Interviewer: What is the target?

Designer: A bacterial DUF3850 domain-containing protein, or possibly one domain of it.

Interviewer: The binder is an antibody Fv, with its heavy chain (HC) and light chain (LC) each numbered sequentially.

The target sequence is: MRQHHDLKSIPDHFQPSTEGRKTFEIRKDDRNFQVGDTVTLHEYCYDYYTGRQVSGRISYIDRFAQQEGYVVFALEWIGMWIVQ

The starting design is: VH: EVQLVESGAEVKKPGASVKVSCKASGYITSDNVIHWVRQAPGQRLEWMGWIDDDDGKTKYSQKFQDRVTITRDTSASTAYMELSSLRSEDTAIYYCARYVPGVKYIGGRRIPEQVVYWGQGTLVTVSS VL: QSALTQPASVSGSPGQSITISCTGTSSDGVKYGAVSWFQQHPGKAPKLMLYDVSKRASGVSSRFSGSKSGNTASLTISGLQAEDEADYYCSSSDNNYRYVFGGGTKLTVL

Backbone model:
Amino acid sequence: MRQHHDLKSIPDHFQPSTEGRKTFEIRKDDRNFQVGDTVTLHEYCYDYYTGRQVSGRISYIDRFAQQEGYVVFALEWIGMWIVQ
Amino acid sequence: EVQLVESGAEVKKPGASVKVSCKASGYITSDNVIHWVRQAPGQRLEWMGWIDDDDGKTKYSQKFQDRVTITRDTSASTAYMELSSLRSEDTAIYYCARYVPGVKYIGGRRIPEQVVYWGQGTLVTVSS
Amino acid sequence: QSALTQPASVSGSPGQSITISCTGTSSDGVKYGAVSWFQQHPGKAPKLMLYDVSKRASGVSSRFSGSKSGNTASLTISGLQAEDEADYYCSSSDNNYRYVFGGGTKLTVL
């Protein structure tokens, strides 16, 4: 079953994603990430959202060389939005 | 649903250190930010610092940066605040606050929201 | 770091509206950042009421509203009720993501 995940992204990590330079995330797999799931990153400054967001689809997942419980997943970006 | 339980009250002598824990129960994710805030008797809230549970990055208040250390154990859903070189003016209630990124649905729209859970507070008394 | 400036106390009668101000300096984030408001009853942990200046936290009455103009944020409570009697704190962050609370305002409902 395909799921959608809303994740925070701090500004230093969010900006490269908006630029297409960062196409992956390293996260604790506390949400059972699967290939085909959609993800929205919400830019978050530790106590508030800026309103910027970027969405993508998980295209690949790897656990190689990760700490227990962590995954690296690749994202194909769909688009970027600002919400207020 | 989600509850934060802090460690019990402590009595310390000047010059000692204290380490307060803040354990989350219920389902939480690793993308939370945990803030530590203290309140001396009859005084205002005072921000001490935060830790991002995701990558362990911290930021400290300039007032406390030489004496405070904030850490976390993601596998135990627990954050810690350690304050060293205690003085009598450090007598306060120490709160953890977990800032949880959330989403609410209004009219079929996905709207980002801020949720904040607070621990019950830990009284630290510094006296000789 | 200096606290954000709030009045020490405000009072109102049931049914009235009151406004609590929160003024920062140019070095804090009130002008350029998000502002949150917390309510604290005696002996209790604080509770988030508003975030991002004007957005209400889940479960918070529409009687609570917020705004910002320049370097001053405002919390307005309409239709005052006895349970609104509490301490109210604003908070904001600076450009280095350090946070500061206001000095707090004691609201008395007469």

Where do they meet?

Designer: At a site that includes the target's tyrosine-rich loop from Y44 to Y49, strand residues D6 and K8, and the charged stretch from R27 to R31. Every structure and outcome here is computed, and nothing is measured.

Interviewer: What does LC Y99→K do?

Designer: It is predicted to strengthen binding greatly, and becomes the current lead. In CDR-L3, the tyrosine lies against target D47 and hydrogen-bonds to it and to the backbone of C45 and D47. Lysine trades all that for a salt bridge with D47, which suggests this aspartate prefers a positive partner.

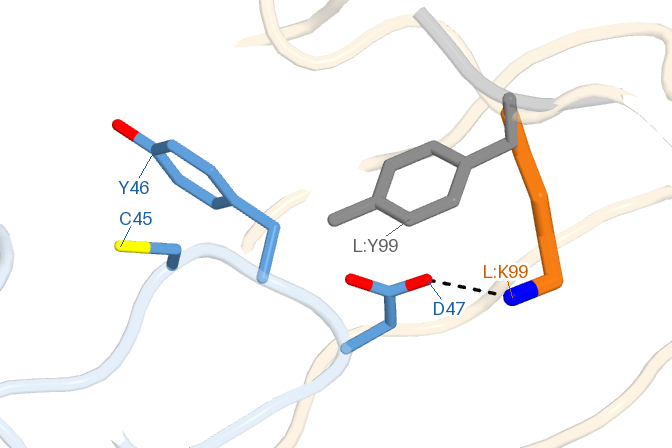
LC Y99→K near target C45, Y46 and D47, with the old side chain gray, the new one orange and target residues blue. Only one of the repeated predictions is pictured each time, with dashes for its possible hydrogen bonds; the text counts only contacts that most of the models share.

Interviewer: And LC Y97→G, in the same loop?

Designer: Computed binding goes down, so the tyrosine stays. Its ring rests on target C45 and Y46, while glycine, lacking a side chain, keeps no stable contact. HC T29 also loses touch with target D30.

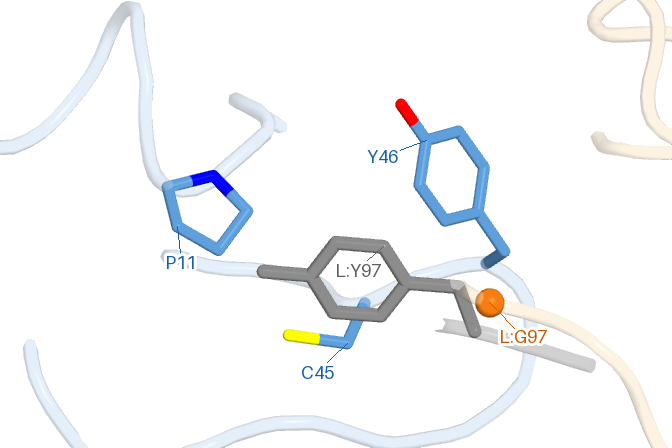
LC Y97→G beside target P11, C45 and Y46.

Interviewer: How does HC E113→F fare?

Designer: Predicted affinity is about the same, and the edit is not kept. Either side chain at this CDR-H3 position only grazes target Y49. Elsewhere, HC D31 gains contacts with target L7 and K8, to no evident benefit.

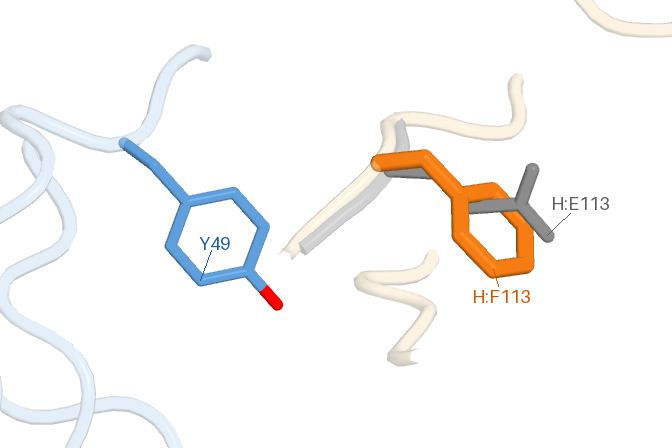
HC E113→F with target Y49.

Interviewer: What about LC Y97→L?

Designer: That is a much poorer predicted binder than the current lead. Leucine still touches target Y46 but loses C45. Both replacements suggest that tyrosine's broad ring matters here, though the contacts don't explain why leucine fares worse than glycine.

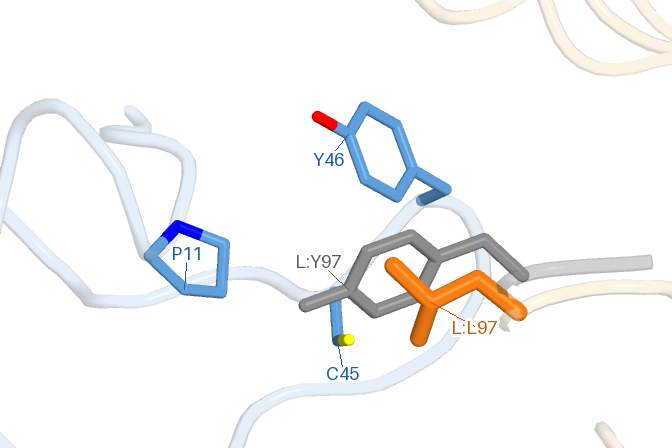
LC Y97→L alongside target P11, C45 and Y46.

Interviewer: What happens with HC P101→K?

Designer: Computed binding drops sharply. The CDR-H3 proline nestles against target K8, Y44 and Y49. The lysine variant cannot be placed with confidence, so its contacts are unknown. Losing proline's rigidity or bringing a positive charge near K8 could be responsible.

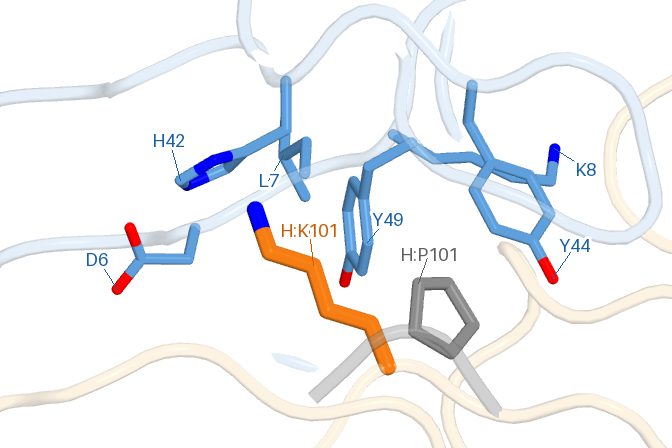
HC P101→K laid onto the earlier design's pose, with target D6, K8, Y44 and Y49.

Interviewer: And HC D31→W, in CDR-H1?

Designer: It is predicted to be very harmful. The aspartate touches target K8 and forms a salt bridge with R31. Tryptophan lies against D6, L7 and R31 but cannot pair charges. Although HC D54 gains a salt bridge with target K8, HC T29 and S30 lose packing on target D30 and K28, respectively. A bulky ring probably suits this charged patch poorly.

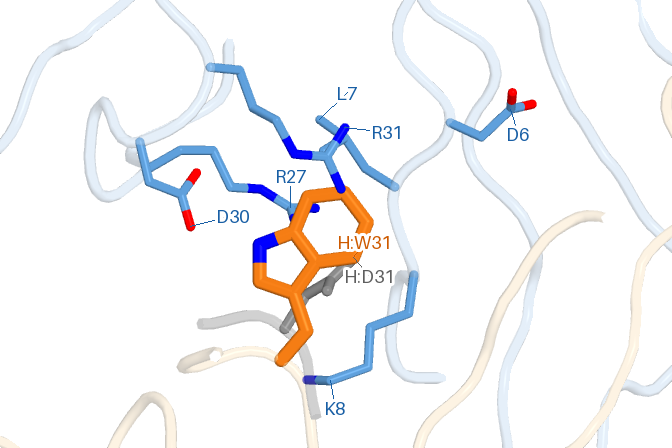
HC D31→W among target D6, L7, K8 and R31.

Interviewer: What is the outcome of HC Y99→V?

Designer: Predicted affinity decreases steeply. This CDR-H3 tyrosine leans on target D47, whereas valine only brushes Y44. HC G102 loses its backbone hydrogen bond to target Y49, and HC Q114 leaves target Y44 for the backbone of D47. The tyrosine may help position its neighbors.

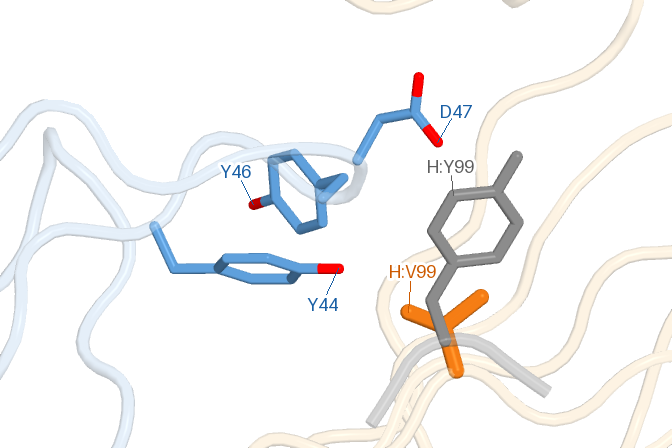
HC Y99→V near target Y44, Y46 and D47.

Interviewer: How about HC T29→Y?

Designer: Computed binding goes up, and this design is now the current lead. Both residues sit in CDR-H1 against target D30 and R31, though the ring may cover them more fully. HC D31 also gains a hydrogen bond to target K8's backbone, and HC D54 a salt bridge with K8, so the benefit could be partly indirect.

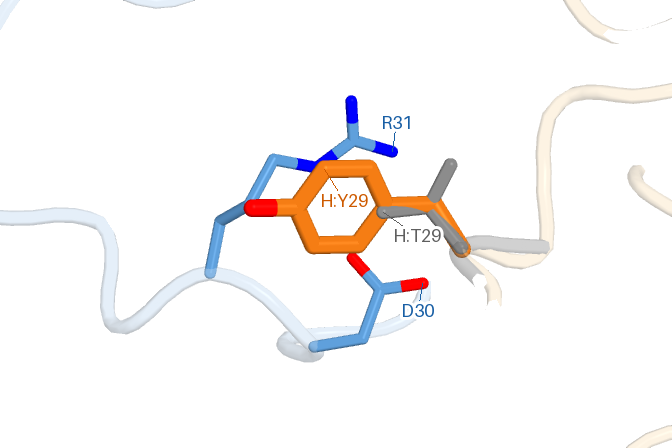
HC T29→Y against target D30 and R31.

Interviewer: What does HC Y99→I do on that background?

Designer: It is predicted to weaken binding greatly. Isoleucine packs against target Y44 instead of D47. HC Q114 and LC K99 gain contacts with D47, but three others vanish: HC G102 with target Y49, HC P101 with target K8, and HC D54 with target R27. Hydrophobic bulk alone apparently cannot replace the ring.

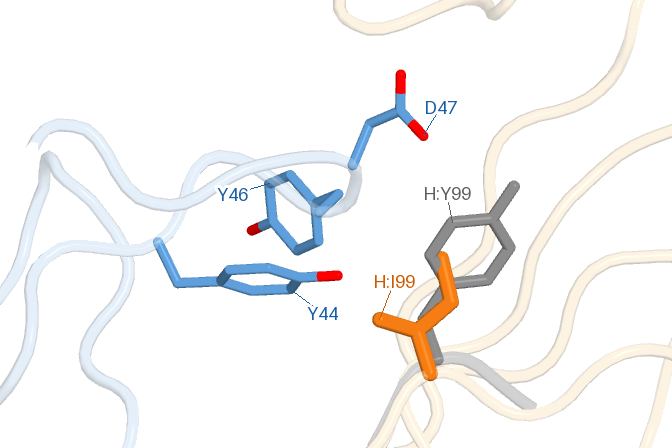
HC Y99→I beside target Y44, Y46 and D47.

Interviewer: And HC G102→K?

Designer: It is predicted to be harmless but no help, so glycine stays. This CDR-H3 residue hydrogen-bonds to target Y49 through its backbone, which lysine does equally well. The added side chain finds no partner.

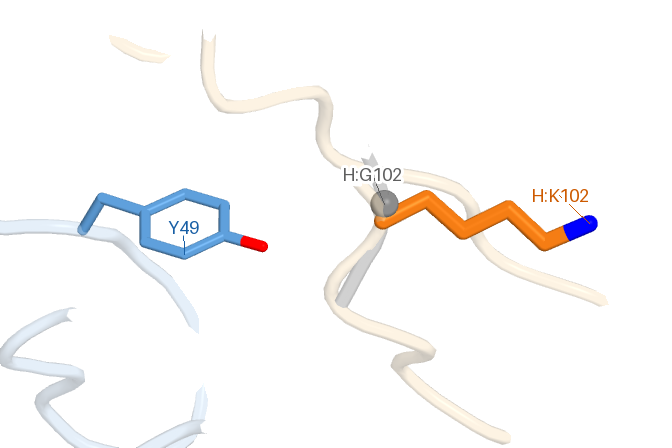
HC G102→K with target Y49.

Interviewer: What about its neighbor, HC V103→R?

Designer: Predicted affinity decreases. Valine rests on target D6, and arginine keeps that contact while adding a salt bridge, so the contacts don't explain the loss. HC R110 already pairs with D6 in the starting design, and a second arginine may offer too little to repay its loss of water and mobility.

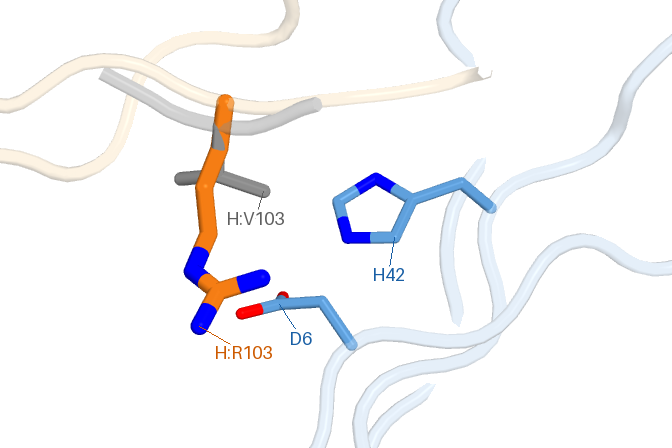
HC V103→R near target D6 and H42.

Interviewer: How does LC S93→Y turn out?

Designer: It is a far poorer predicted binder. The small CDR-L3 serine hydrogen-bonds to target D47, and tyrosine gives that up to lie against Y48. The new packing seems a poor exchange for a polar partner to the aspartate.

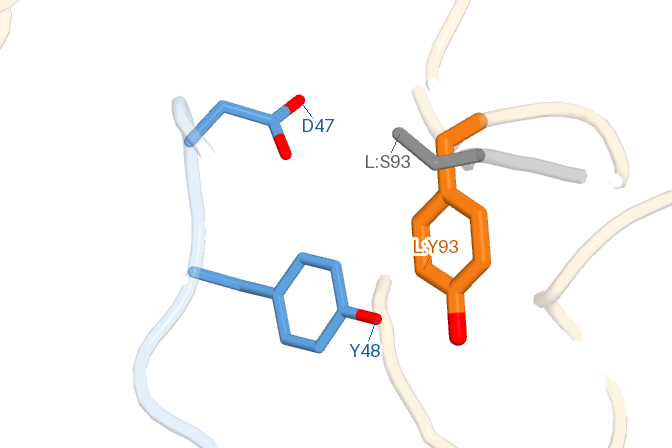
LC S93→Y beside target D47 and Y48.

Interviewer: And HC Y99→S?

Designer: Computed binding falls a long way. Serine hydrogen-bonds to target Y44 but gives up the packing on D47. As with valine and isoleucine, HC Q114 reaches D47's backbone and HC G102 loses its bond to target Y49. HC D54 also loses its salt bridges with target K8 and R27. A hydroxyl without the ring appears insufficient.

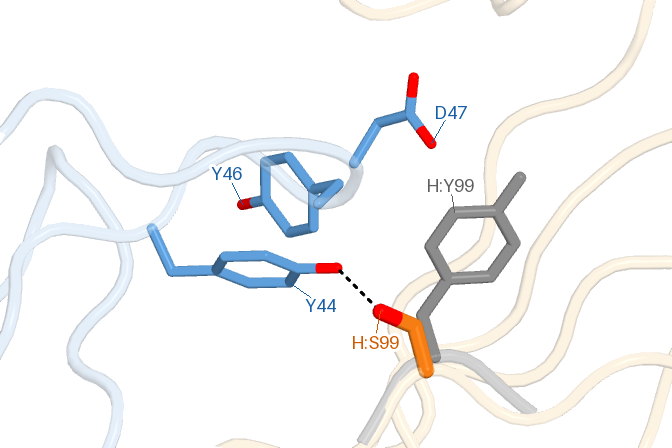
HC Y99→S with target Y44, Y46 and D47.

Interviewer: What does HC Y29→R do?

Designer: It is predicted to weaken binding, so tyrosine remains. The ring covers both target D30 and R31, whereas arginine touches only R31 and brings two positive charges together. Repulsion and lost packing are both plausible causes.

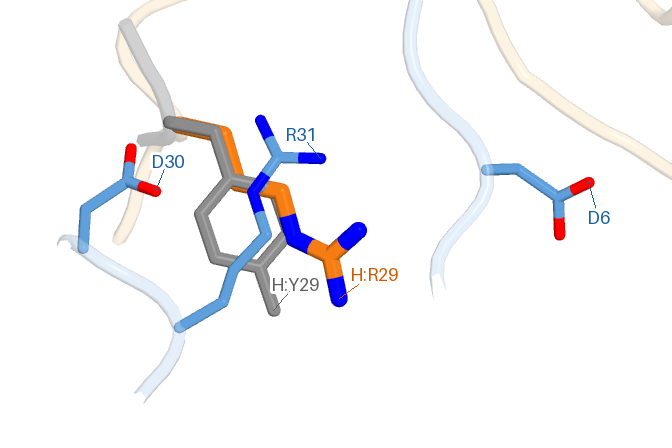
HC Y29→R near target D6, D30 and R31.

Interviewer: How about HC D31→Q?

Designer: Computed binding hardly moves, and aspartate is retained. Glutamine loses the salt bridge with target R31 but keeps the packing and backbone hydrogen bond at K8, touches L7 and hydrogen-bonds to R27. HC D54 loses its own salt bridge with R27. Set beside the tryptophan result, this suggests that position 31 needs a modest polar side chain more than a charge.

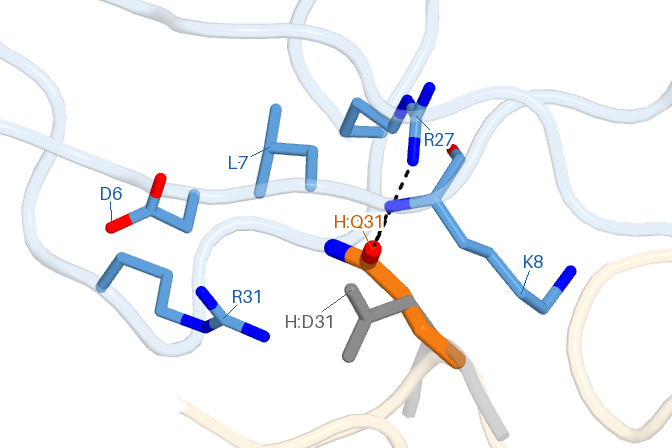
HC D31→Q among target L7, K8, R27 and R31.

Interviewer: And HC D52→W, in CDR-H2?

Designer: Predicted affinity increases greatly, making this the current lead. Aspartate forms a salt bridge with target K8, while tryptophan packs against K8, I10 and Y46. Lysine has a long hydrocarbon stem, so these three can offer a nonpolar surface, which probably rewards a large ring.

Other contacts shift too. HC D54 loses its salt bridges with target K8 and R27, while HC D31 pairs with R27 and sits near the like-charged target D30. HC H35 takes up packing on target D47 as HC Y99 lets go.

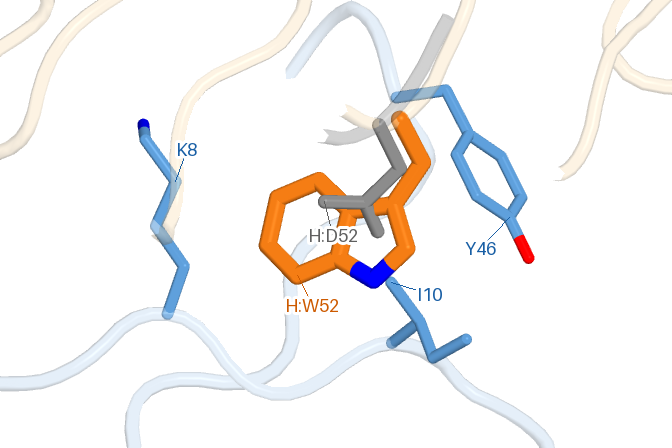
HC D52→W against target K8, I10 and Y46.

Interviewer: What happens with HC Y99→H?

Designer: Predicted affinity is essentially unchanged, so the current lead stands. Here the tyrosine only skims target K8, Y44 and D47. Histidine packs against Y44 and D47 and hydrogen-bonds to Y44, while HC D31 loses its salt bridge with target R27. An aromatic ring may be what valine, isoleucine and serine lack, but those rounds precede HC W52, which could itself make this position more tolerant.

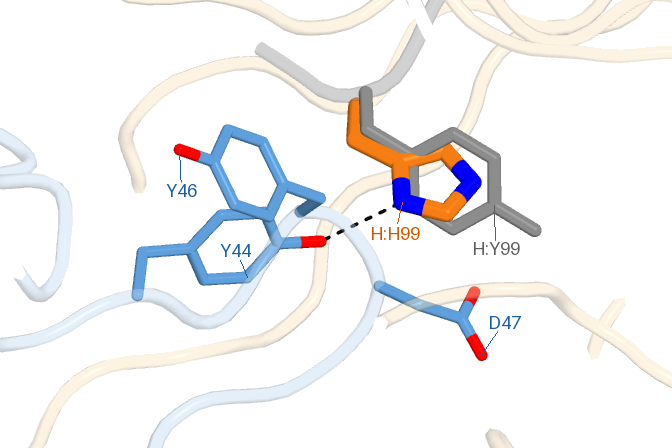
HC Y99→H near target Y44, Y46 and D47.

Interviewer: Which design comes out best overall?

Designer: The one carrying LC Y99→K, HC T29→Y and HC D52→W. It is a far better predicted binder than the start, and its interface is modelled with confidence.

Its sequence is: VH: EVQLVESGAEVKKPGASVKVSCKASGYIYSDNVIHWVRQAPGQRLEWMGWIWDDDGKTKYSQKFQDRVTITRDTSASTAYMELSSLRSEDTAIYYCARYVPGVKYIGGRRIPEQVVYWGQGTLVTVSS VL: QSALTQPASVSGSPGQSITISCTGTSSDGVKYGAVSWFQQHPGKAPKLMLYDVSKRASGVSSRFSGSKSGNTASLTISGLQAEDEADYYCSSSDNNYRKVFGGGTKLTVL

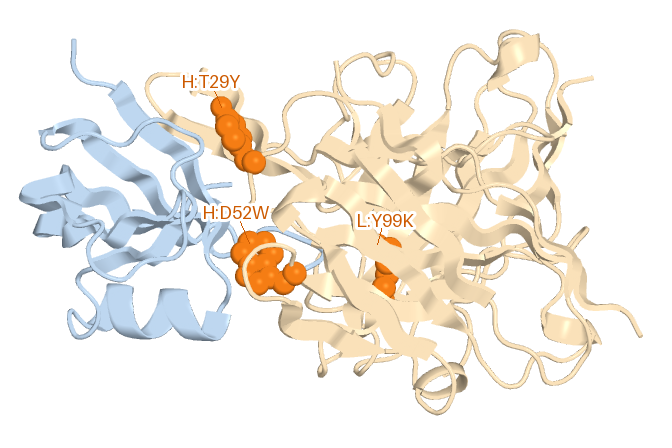
The whole final complex, with the target pale blue, the binder pale orange and side chains that differ from the start as orange spheres.

Interviewer: So what does this target want from a binder?

Designer: The predictions favor polar partners for target D47: a positive charge at LC 99 and a small hydrogen-bonding serine at LC 93. They favor aromatic rings on the surrounding surfaces, with tryptophan at HC 52 against target K8, I10 and Y46, tyrosine at LC 97 against C45 and Y46, and tyrosine at HC 29 over D30 and R31. They also favor keeping proline at HC 101, valine at HC 103, a ring at HC 99, and aspartate or glutamine at HC 31.

They disfavor large rings at HC 31 and LC 93, smaller nonaromatic replacements for HC Y99 and LC Y97, and positive side chains at HC 29, 101 and 103. A salt bridge has to be judged by its surroundings: computed binding rises with one at target D47, falls with an added one at D6, and rises when one at K8 gives way to broad packing.